A nanobody against cyanobacterial thioredoxin

The target was thioredoxin from Cyanophyceae.

Target sequence: MALIVDEKTFVPEVLDASTPVLVNFWAPWCGLCRLVSPMLNRLNVESEEAIKLVSINADDNLRLANTYRLTSLPTIMVFRHGQVIYRLDEFKTHDELRNSIHELHTTLLSQYALSYGYSI

Starting nanobody, numbered sequentially along the chain: EVQLLESGGGLVQPGGSLRLSCAASGRTDSGNAMGWFRQAPGKGREFVATIVWSSGRTYYGDSVKGRFTISRDNSKNTAYLQMNSLRAEDTAVYYCAALGPGTLSIYTPERYDYWGQGTQVTVSS

This is the structural model for those sequences.
């Protein structure tokens, strides 16, 4: 399950984290956002928790929403060493969301399967 | 810097075929995906197809699924769009584009950092 983060916990839980952090920005009014949690839970299991999952309600964290220039929801960001290394947003349909998250999933497992052990 | 060189457009009869090519030059890391968008007069850019470099997976817009096939030749850093069973509504300028690093929003034209010049495809009897 994703860790719920707010402006008070963002620095220690996201920017200072020792692992890559996948951040899901959402809001209660966002219909597509309801689809994201199941997709991301699969990544958490498959990565054996080497990728930290974080959930941030954008309506309750307007400073963070402004800092990262959120223009649409859901917005998915991956942080590594305090920097955004992936940003996915502007989804129009369920299929667009699913396919883009699937590609992110594959990419992260490929990159961080190397981090769990030796691989070619 | 990546430069995209497109070719293959033209005039074709309904039911015909065309093959578009897009060669990437410059830096060898052309981002995460390469594909095509198209723009008919008075309309926005429509997603046509993309191929993701790392996975090799292909994605198609609903209007072209089953008729168009995207592929690539990694040795030439080139993508191809085979367009079969062409219809009048396929008439548009086709733009090759490369998805920048740091995103996998494969359907979002604003996330594609590199664009070709566009090539006209006209389907007319």
């Amino acid at each position: 399950m994703a860790l719920i983060v707010d402006e008070k916990t963002f620095v220690p839980e996201v920017l200072d984290a020792s692992t890559p952090v996948l951040v899901n920005f959402w809001a209660p009014w966002c219909g597509l956002c309801r689809l994201v949690s199941p997709m991301l839970n699969r990544l958490n299991v498959e990565s054996e928790e080497a990728i930290k999952l974080v959930s941030i309600n954008a309506d309750d964290n307007l400073r963070l929403a402004n800092t990262y220039r959120l223009t649409s929801l859901p917005t998915i960001m991956v942080f590594r060493h305090g920097q955004v290394i992936y940003r996915l947003d502007e989804f129009k349909t369920h299929d667009e969301l699913r396919n883009s998250i699937h590609e992110l999933h594959t990419t992260l497992l490929s990159q961080y399967a190397l981090s769990y052990g030796y691989s070619i | 810097e990546v430069q995209l060189l497109e070719s293959g457009g033209g005039l074709v009869q309904p039911g015909g075929s065309l093959r578009l090519s897009c060669a990437a030059s410059g830096r060898t890391d052309s981002g995460n995906a390469m594909g095509w968008f198209r723009q008919a007069p008075g309309k926005g850019r429509e997603f046509v197809a993309t191929i993701v470099w790392s996975s090799g997976r292909t994605y198609y817009g609903d209007s072209v699924k089953g008729r168009f096939t995207i592929s690539r030749d990694n040795s030439k850093n080139t993508a191809y769009l085979q367009m079969n069973s062409l219809r009048a509504e396929d008439t548009a300028v086709y733009y090759c584009a490369a998805l920048g690093p740091g995103t996998l929003s494969i359907y979002t034209p604003e996330r594609y950092d590199y664009w070709g010049q566009g090539t006209q495809v006209t389907v007319s009897s």

All structures and effects reported here came from computational prediction of the interface, and none was measured.

The first candidate carried G102D+L104I+S105A in the binder's CDR3 loop. G102 and S105 had formed hydrogen bonds with the backbone of target R87 and D89, respectively, while binder L104 had rested against target Y86, L88, E103 and L104. According to the prediction, the variant bound worse than the starting design, which remained the current lead. It could not be placed reliably on the target. Replacing a glycine and adding a beta-branched residue may have disturbed the backbone pairing, although the changes were not tested separately.

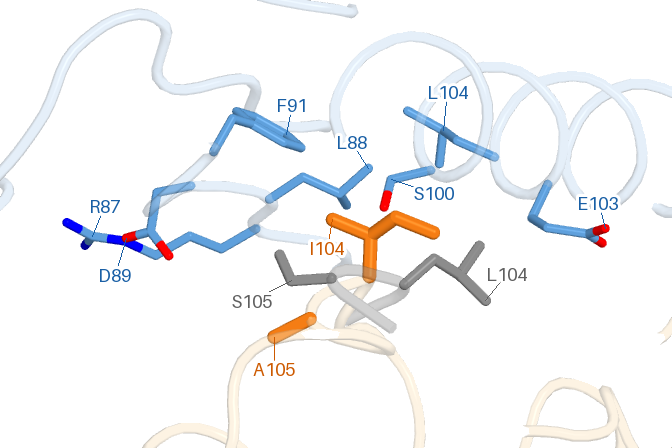
Binder L104I+S105A overlaid on the earlier pose near target R87, L88, D89 and L104, with old side chains in gray, new ones in orange and target residues in blue. Here and below, any dashes link polar atoms that lie close in one sampled model; the description keeps to bonds found in a majority of the models.

S105N+T108V+R111A altered the part of CDR3 facing an acidic target loop. Binder S105 had bonded to the backbone of target D89, T108 had leaned on E90, and R111 had formed a salt bridge with D89. The modelled complex was less stable than that of the current lead, and no dependable pose emerged. Loss of the charge pair was one likely cause.

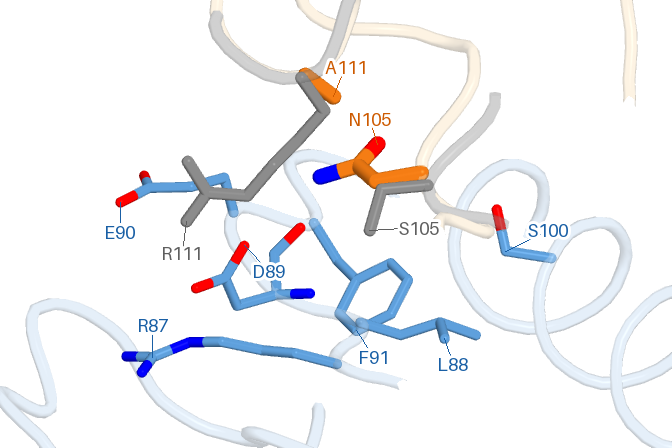
Binder S105N+R111A superimposed on the earlier pose, beside target R87, D89 and E90.

R57Y+S105E changed the same serine together with a CDR2 arginine. Binder R57 had touched target H102, formed a salt bridge with E103 and hydrogen-bonded to T106. The predicted interface was less stable, and the candidate was set aside. Its geometry was uncertain, but removing a positive charge and adding a negative one probably suited this acidic surface poorly.

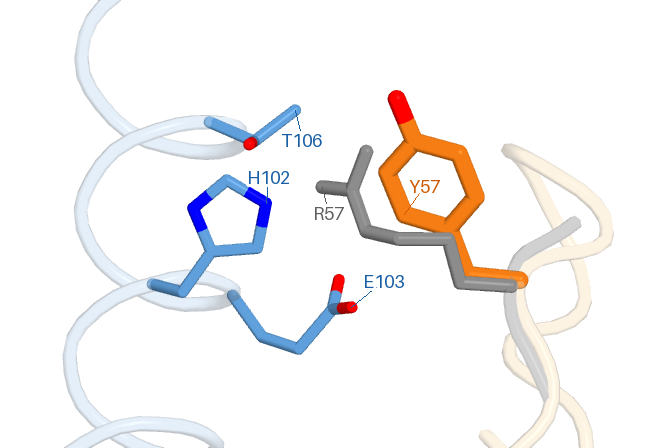
Binder R57Y laid onto the earlier pose, with target H102, E103 and T106.

In I106S+Y107N, two large CDR3 side chains became smaller and more polar. Binder I106 had only grazed target S100, whereas Y107 had lain against E96 and N99 and hydrogen-bonded to the latter. The variant was predicted to bind far worse than the current lead and had no well-defined pose. Asparagine could still offer a hydrogen bond, but presumably lacked the reach and broad face with which tyrosine covered the target helix.

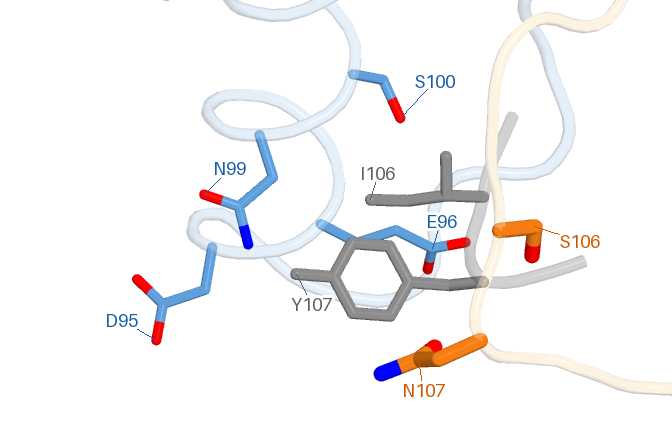
Binder I106S+Y107N near target E96, N99 and S100.

The next candidate made the single change I106L, exchanging the isoleucine at the edge of target S100 for its isomer. The computed complex was far more stable, and this design became the current lead. Binder L106 brushed target N99, S100 and E103, contacts too light to explain so large a gain. Moving the side-chain branch away from the backbone may have helped CDR3 adopt its binding conformation.

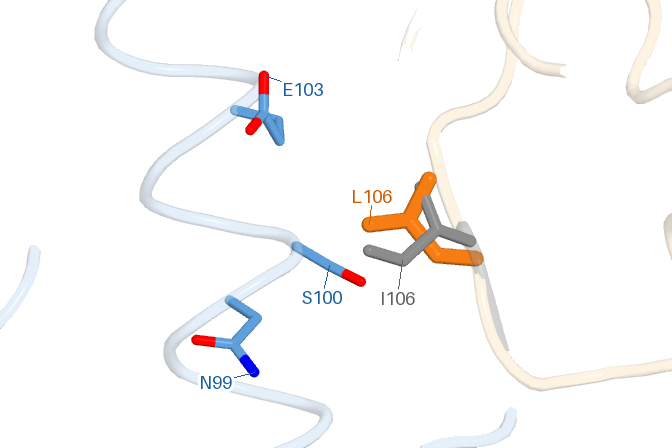
Binder I106L beside target N99, S100 and E103.

T103H+L106I put isoleucine back in place of that lightly touching leucine and replaced binder T103, which had hydrogen-bonded to the backbone of target R87. The interface was predicted to be far less stable, so L106 stayed. No trustworthy pose was found. Undoing the previous gain could have accounted for the loss by itself, leaving the effect of histidine unknown.

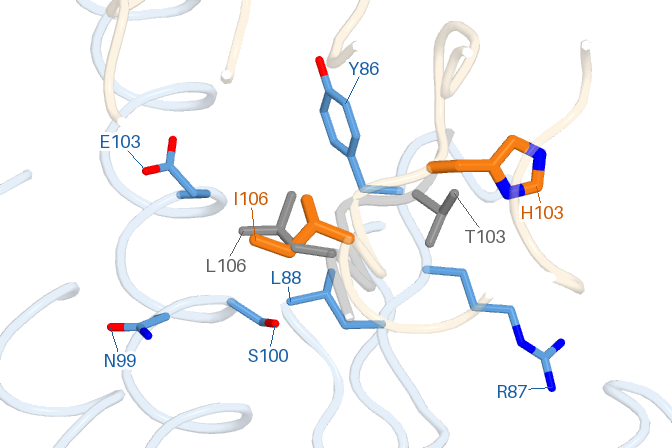
Binder T103H+L106I with target Y86, R87, S100 and E103.

S105F put an aromatic ring on the binder residue that had bonded to the backbone of target D89. Predicted binding was far worse than for the current lead, and the nanobody had no settled position. Here the loss belonged to one change, suggesting that this site lacked room for a ring, needed the serine hydroxyl, or both.

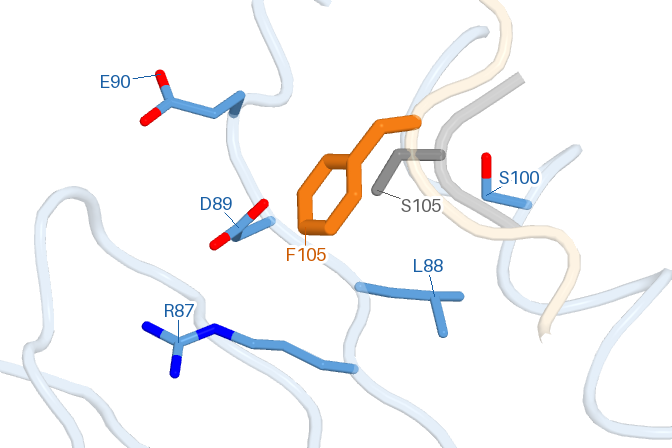
Binder S105F overlaid on the earlier pose, among target L88, D89, E90 and S100.

G56D+R111G combined a change at binder G56, which had no lasting target contact, with removal of the arginine that now formed salt bridges with target D89 and E90. The modelled complex was far less stable, and both changes were dropped. No reliable structure resulted, but the acidic loop had lost its countercharge while the binder gained an acid, a combination likely to weaken electrostatic attraction.

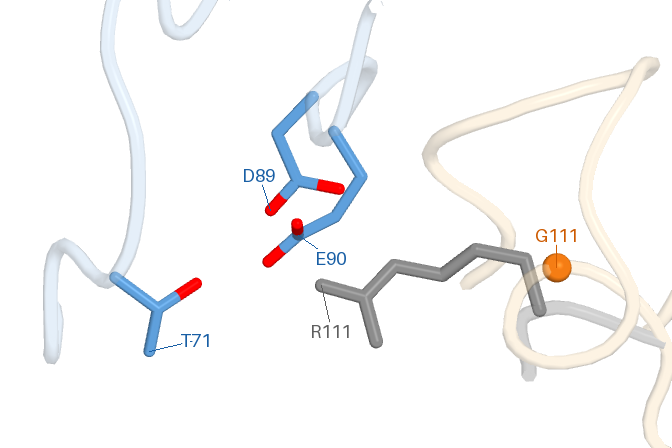
Binder R111G placed on the earlier pose, opposite target T71, D89 and E90.

N32H+T103V changed a CDR1 asparagine that had skimmed target Y86 and the threonine bonded to the backbone of target R87. The computed interface was far less stable than that of the current lead, with no clear binding arrangement. Valine resembles threonine in shape but has no hydroxyl, so it may have given up a bond without offering anything in return. Histidine could also have contributed.

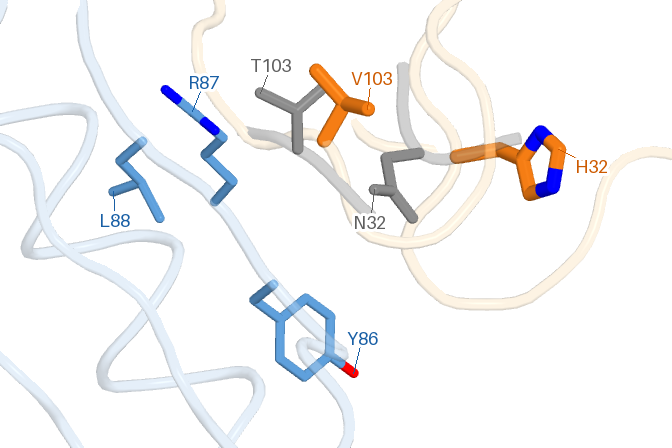
Binder N32H+T103V next to target Y86, R87 and L88.

Y59F+Y107L replaced the binder tyrosines on the target helix. Y59 had covered target N99 and E103 and hydrogen-bonded to E103, while Y107 had covered E96 and N99 and bonded to N99. According to the prediction, the variant bound far worse, and the tyrosines were kept. Its placement was unresolved. Both replacements were hydrophobic, which suggested that nonpolar bulk alone was not enough on this polar face.

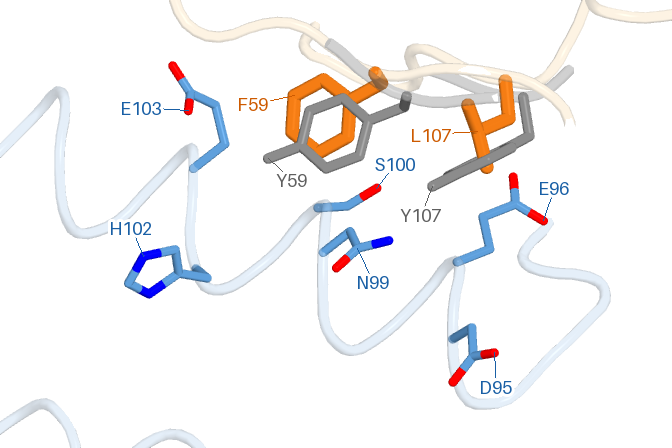
Binder Y59F+Y107L along target E96, N99 and E103.

S54F+R57G lay within CDR2. Binder S54 had made glancing contact with target T107, and R57 had engaged H102, E103 and T106. Following these changes the predicted complex was more stable, and the candidate became the current lead. Binder F54 settled against target S110, while G57 only grazed E103. The arginine's salt bridge was thus dispensable in this setting. New contact farther along the helix may have outweighed its loss, or glycine may have eased the turn of the loop.

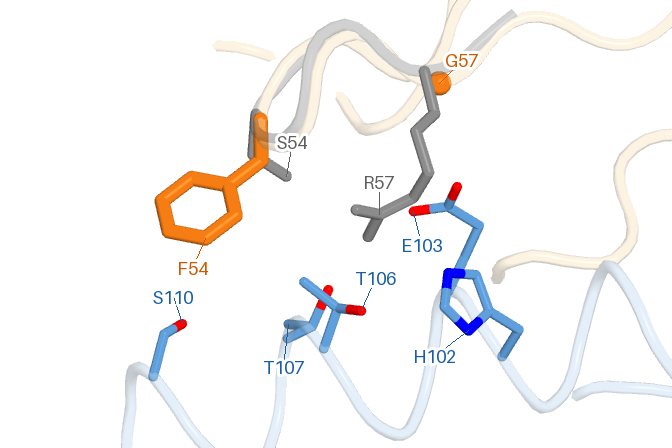
Binder S54F+R57G with target E103, T106, T107 and S110.

G31N+W53T+T103M changed two binder residues without persistent target contacts, along with the threonine bonded to the backbone of target R87. The modelled interface was more stable, and all three changes passed into the current lead. N31 and T53 still made no steady contact, but M103 lay against target R87. New hydrogen bonds joined the backbones of binder L104 and target R87, binder S105 and target D89, and binder R111 and target T71. Unlike valine or histidine, methionine is flexible and unbranched, and may have let CDR3 sit closer to the target strand, though its contribution was not isolated.

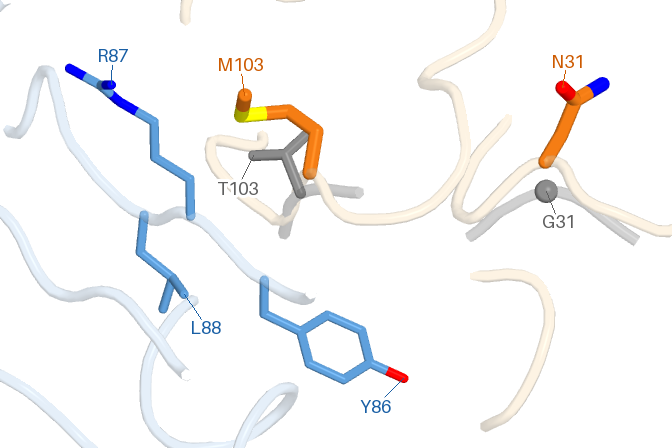
Binder G31N+T103M shown with target Y86, R87 and L88.

L104N+R111H replaced the binder leucine nestled among target Y86, L88 and L104, and the arginine that engaged target T71, D89 and E90. The variant was expected to bind far worse than the current lead, and it yielded no credible pose. A polar amide was probably a poor match for the hydrophobic patch, and histidine, shorter and mostly neutral, was unlikely to preserve the salt bridges.

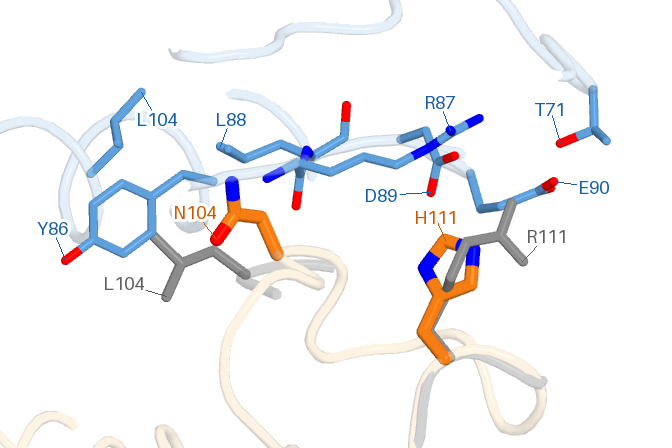
Binder L104N+R111H superimposed on the earlier pose, near target Y86, L88, D89 and E90.

L104E+Y107D introduced acids in place of that same leucine and the tyrosine lying on target E96 and N99. The computed complex was far less stable, and the current lead was unchanged. With no firm pose, the explanation rested on chemistry: burying glutamate in a nonpolar patch is costly, and aspartate could have been repelled by target E96.

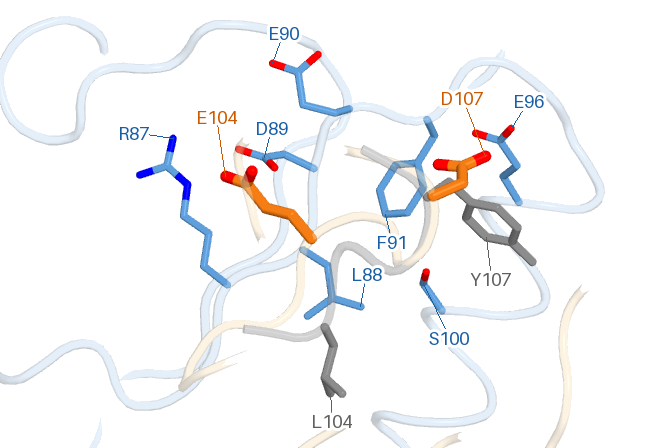
Binder L104E+Y107D laid onto the earlier pose, with target L88, D89, E96 and S100.

S55H+T108R enlarged two hydroxyl-bearing binder residues. S55 had hydrogen-bonded to target E103, and T108 had rested on target E90 while bonding to its backbone. The predicted interface was far less stable, and neither change was kept. The binding mode was uncertain. Although arginine offered a complementary charge, the larger side chains may not have fitted where short ones had made close hydrogen bonds.

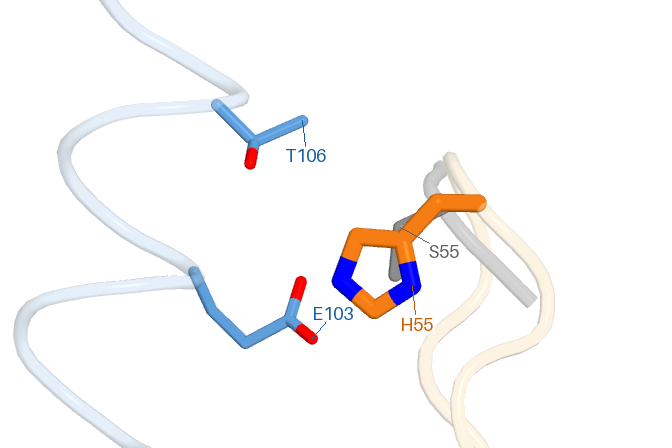
Binder S55H overlaid on the earlier pose, beside target E103 and T106.

T53V+L104F paired a change at binder T53, which had no regular target contact, with an aromatic replacement for the leucine touching target Y86, L88 and L104. According to the prediction, the variant bound better, and it became the current lead. Binder F104 kept those contacts and the backbone hydrogen bonds to target R87 and S100, and also reached E103 and T107. V53 remained out of steady contact. Fuller coverage of the hydrophobic patch was therefore the likelier explanation, although the changes were only tested together.

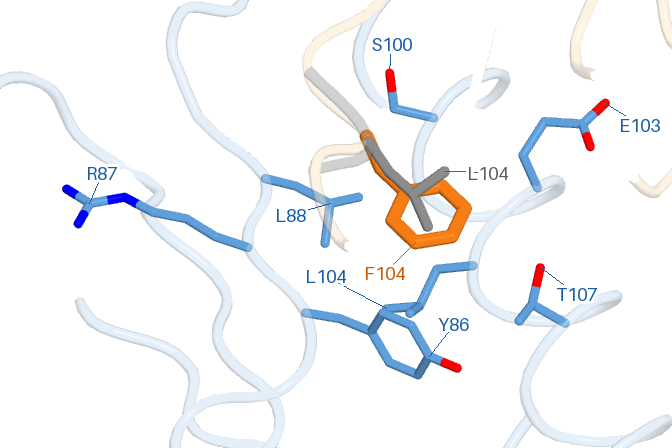
Binder L104F among target Y86, L88, E103, L104 and T107.

S105Y replaced the binder serine that now hydrogen-bonded to both the backbone and the side chain of target D89. The modelled complex was far less stable, and serine was retained. Y105 touched target L88 and kept the bond to the D89 backbone, but lost the one to its side chain. Binder G102 and F104 also lost their backbone bonds to target R87, and M103 no longer lay against it. As with phenylalanine, the ring seemed too large for the site, and here it appeared to lever the loop away from the strand.

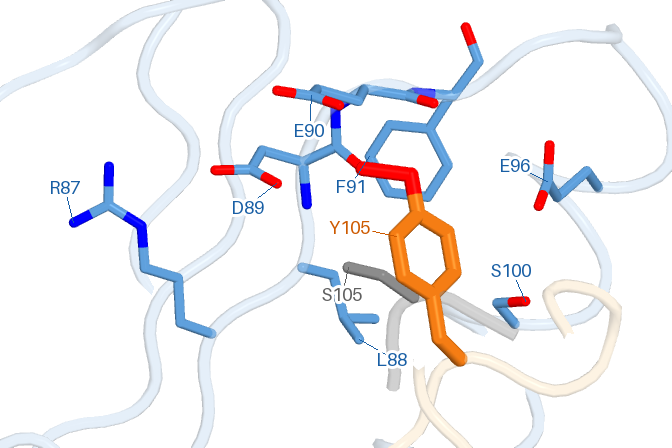
Binder S105Y near target R87, L88 and D89.

The best design overall was the one produced by T53V+L104F. Relative to the start it carried G31N+W53V+S54F+R57G+T103M+L104F+I106L, and it was predicted to bind far better, with a confidently modelled interface.

Final sequence: EVQLLESGGGLVQPGGSLRLSCAASGRTDSNNAMGWFRQAPGKGREFVATIVVFSGGTYYGDSVKGRFTISRDNSKNTAYLQMNSLRAEDTAVYYCAALGPGMFSLYTPERYDYWGQGTQVTVSS

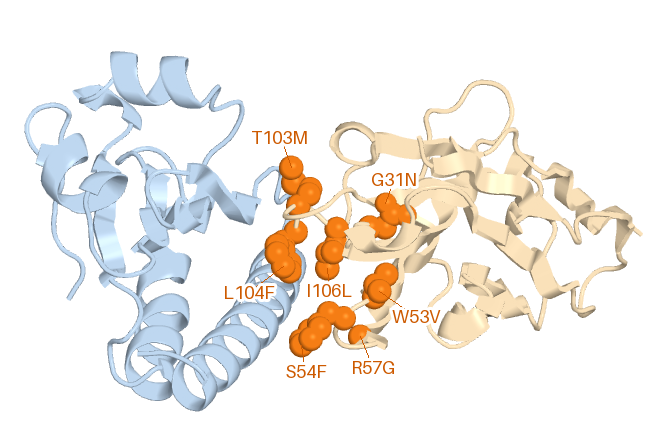
The whole final complex, with the target in pale blue, the binder in pale orange and side chains that differ from the start as orange spheres.

Against this target, the predictions favored a CDR3 that paired with the strand at target R87 through the backbones of binder G102 and F104, and filled the patch around target Y86, L88 and L104 with a large hydrophobic side chain. Leucine was strongly preferred to isoleucine at binder position 106, and a flexible methionine at 103 accompanied a further gain. The acidic target loop at D89 and E90 was best met by a small serine at binder position 105, threonine at 108 and arginine at 111. Along the target helix, the favored design kept binder V52, S55, Y59 and Y107 against target E96, N99 and E103, and added F54 against target T106 and S110.

The clearest thing to avoid was an aromatic ring at binder position 105. Less directly, because the changes came in combinations, the predictions also disfavored polar or acidic residues at binder position 104, loss of R111 or the interface tyrosines, and bulky replacements for S55 and T108.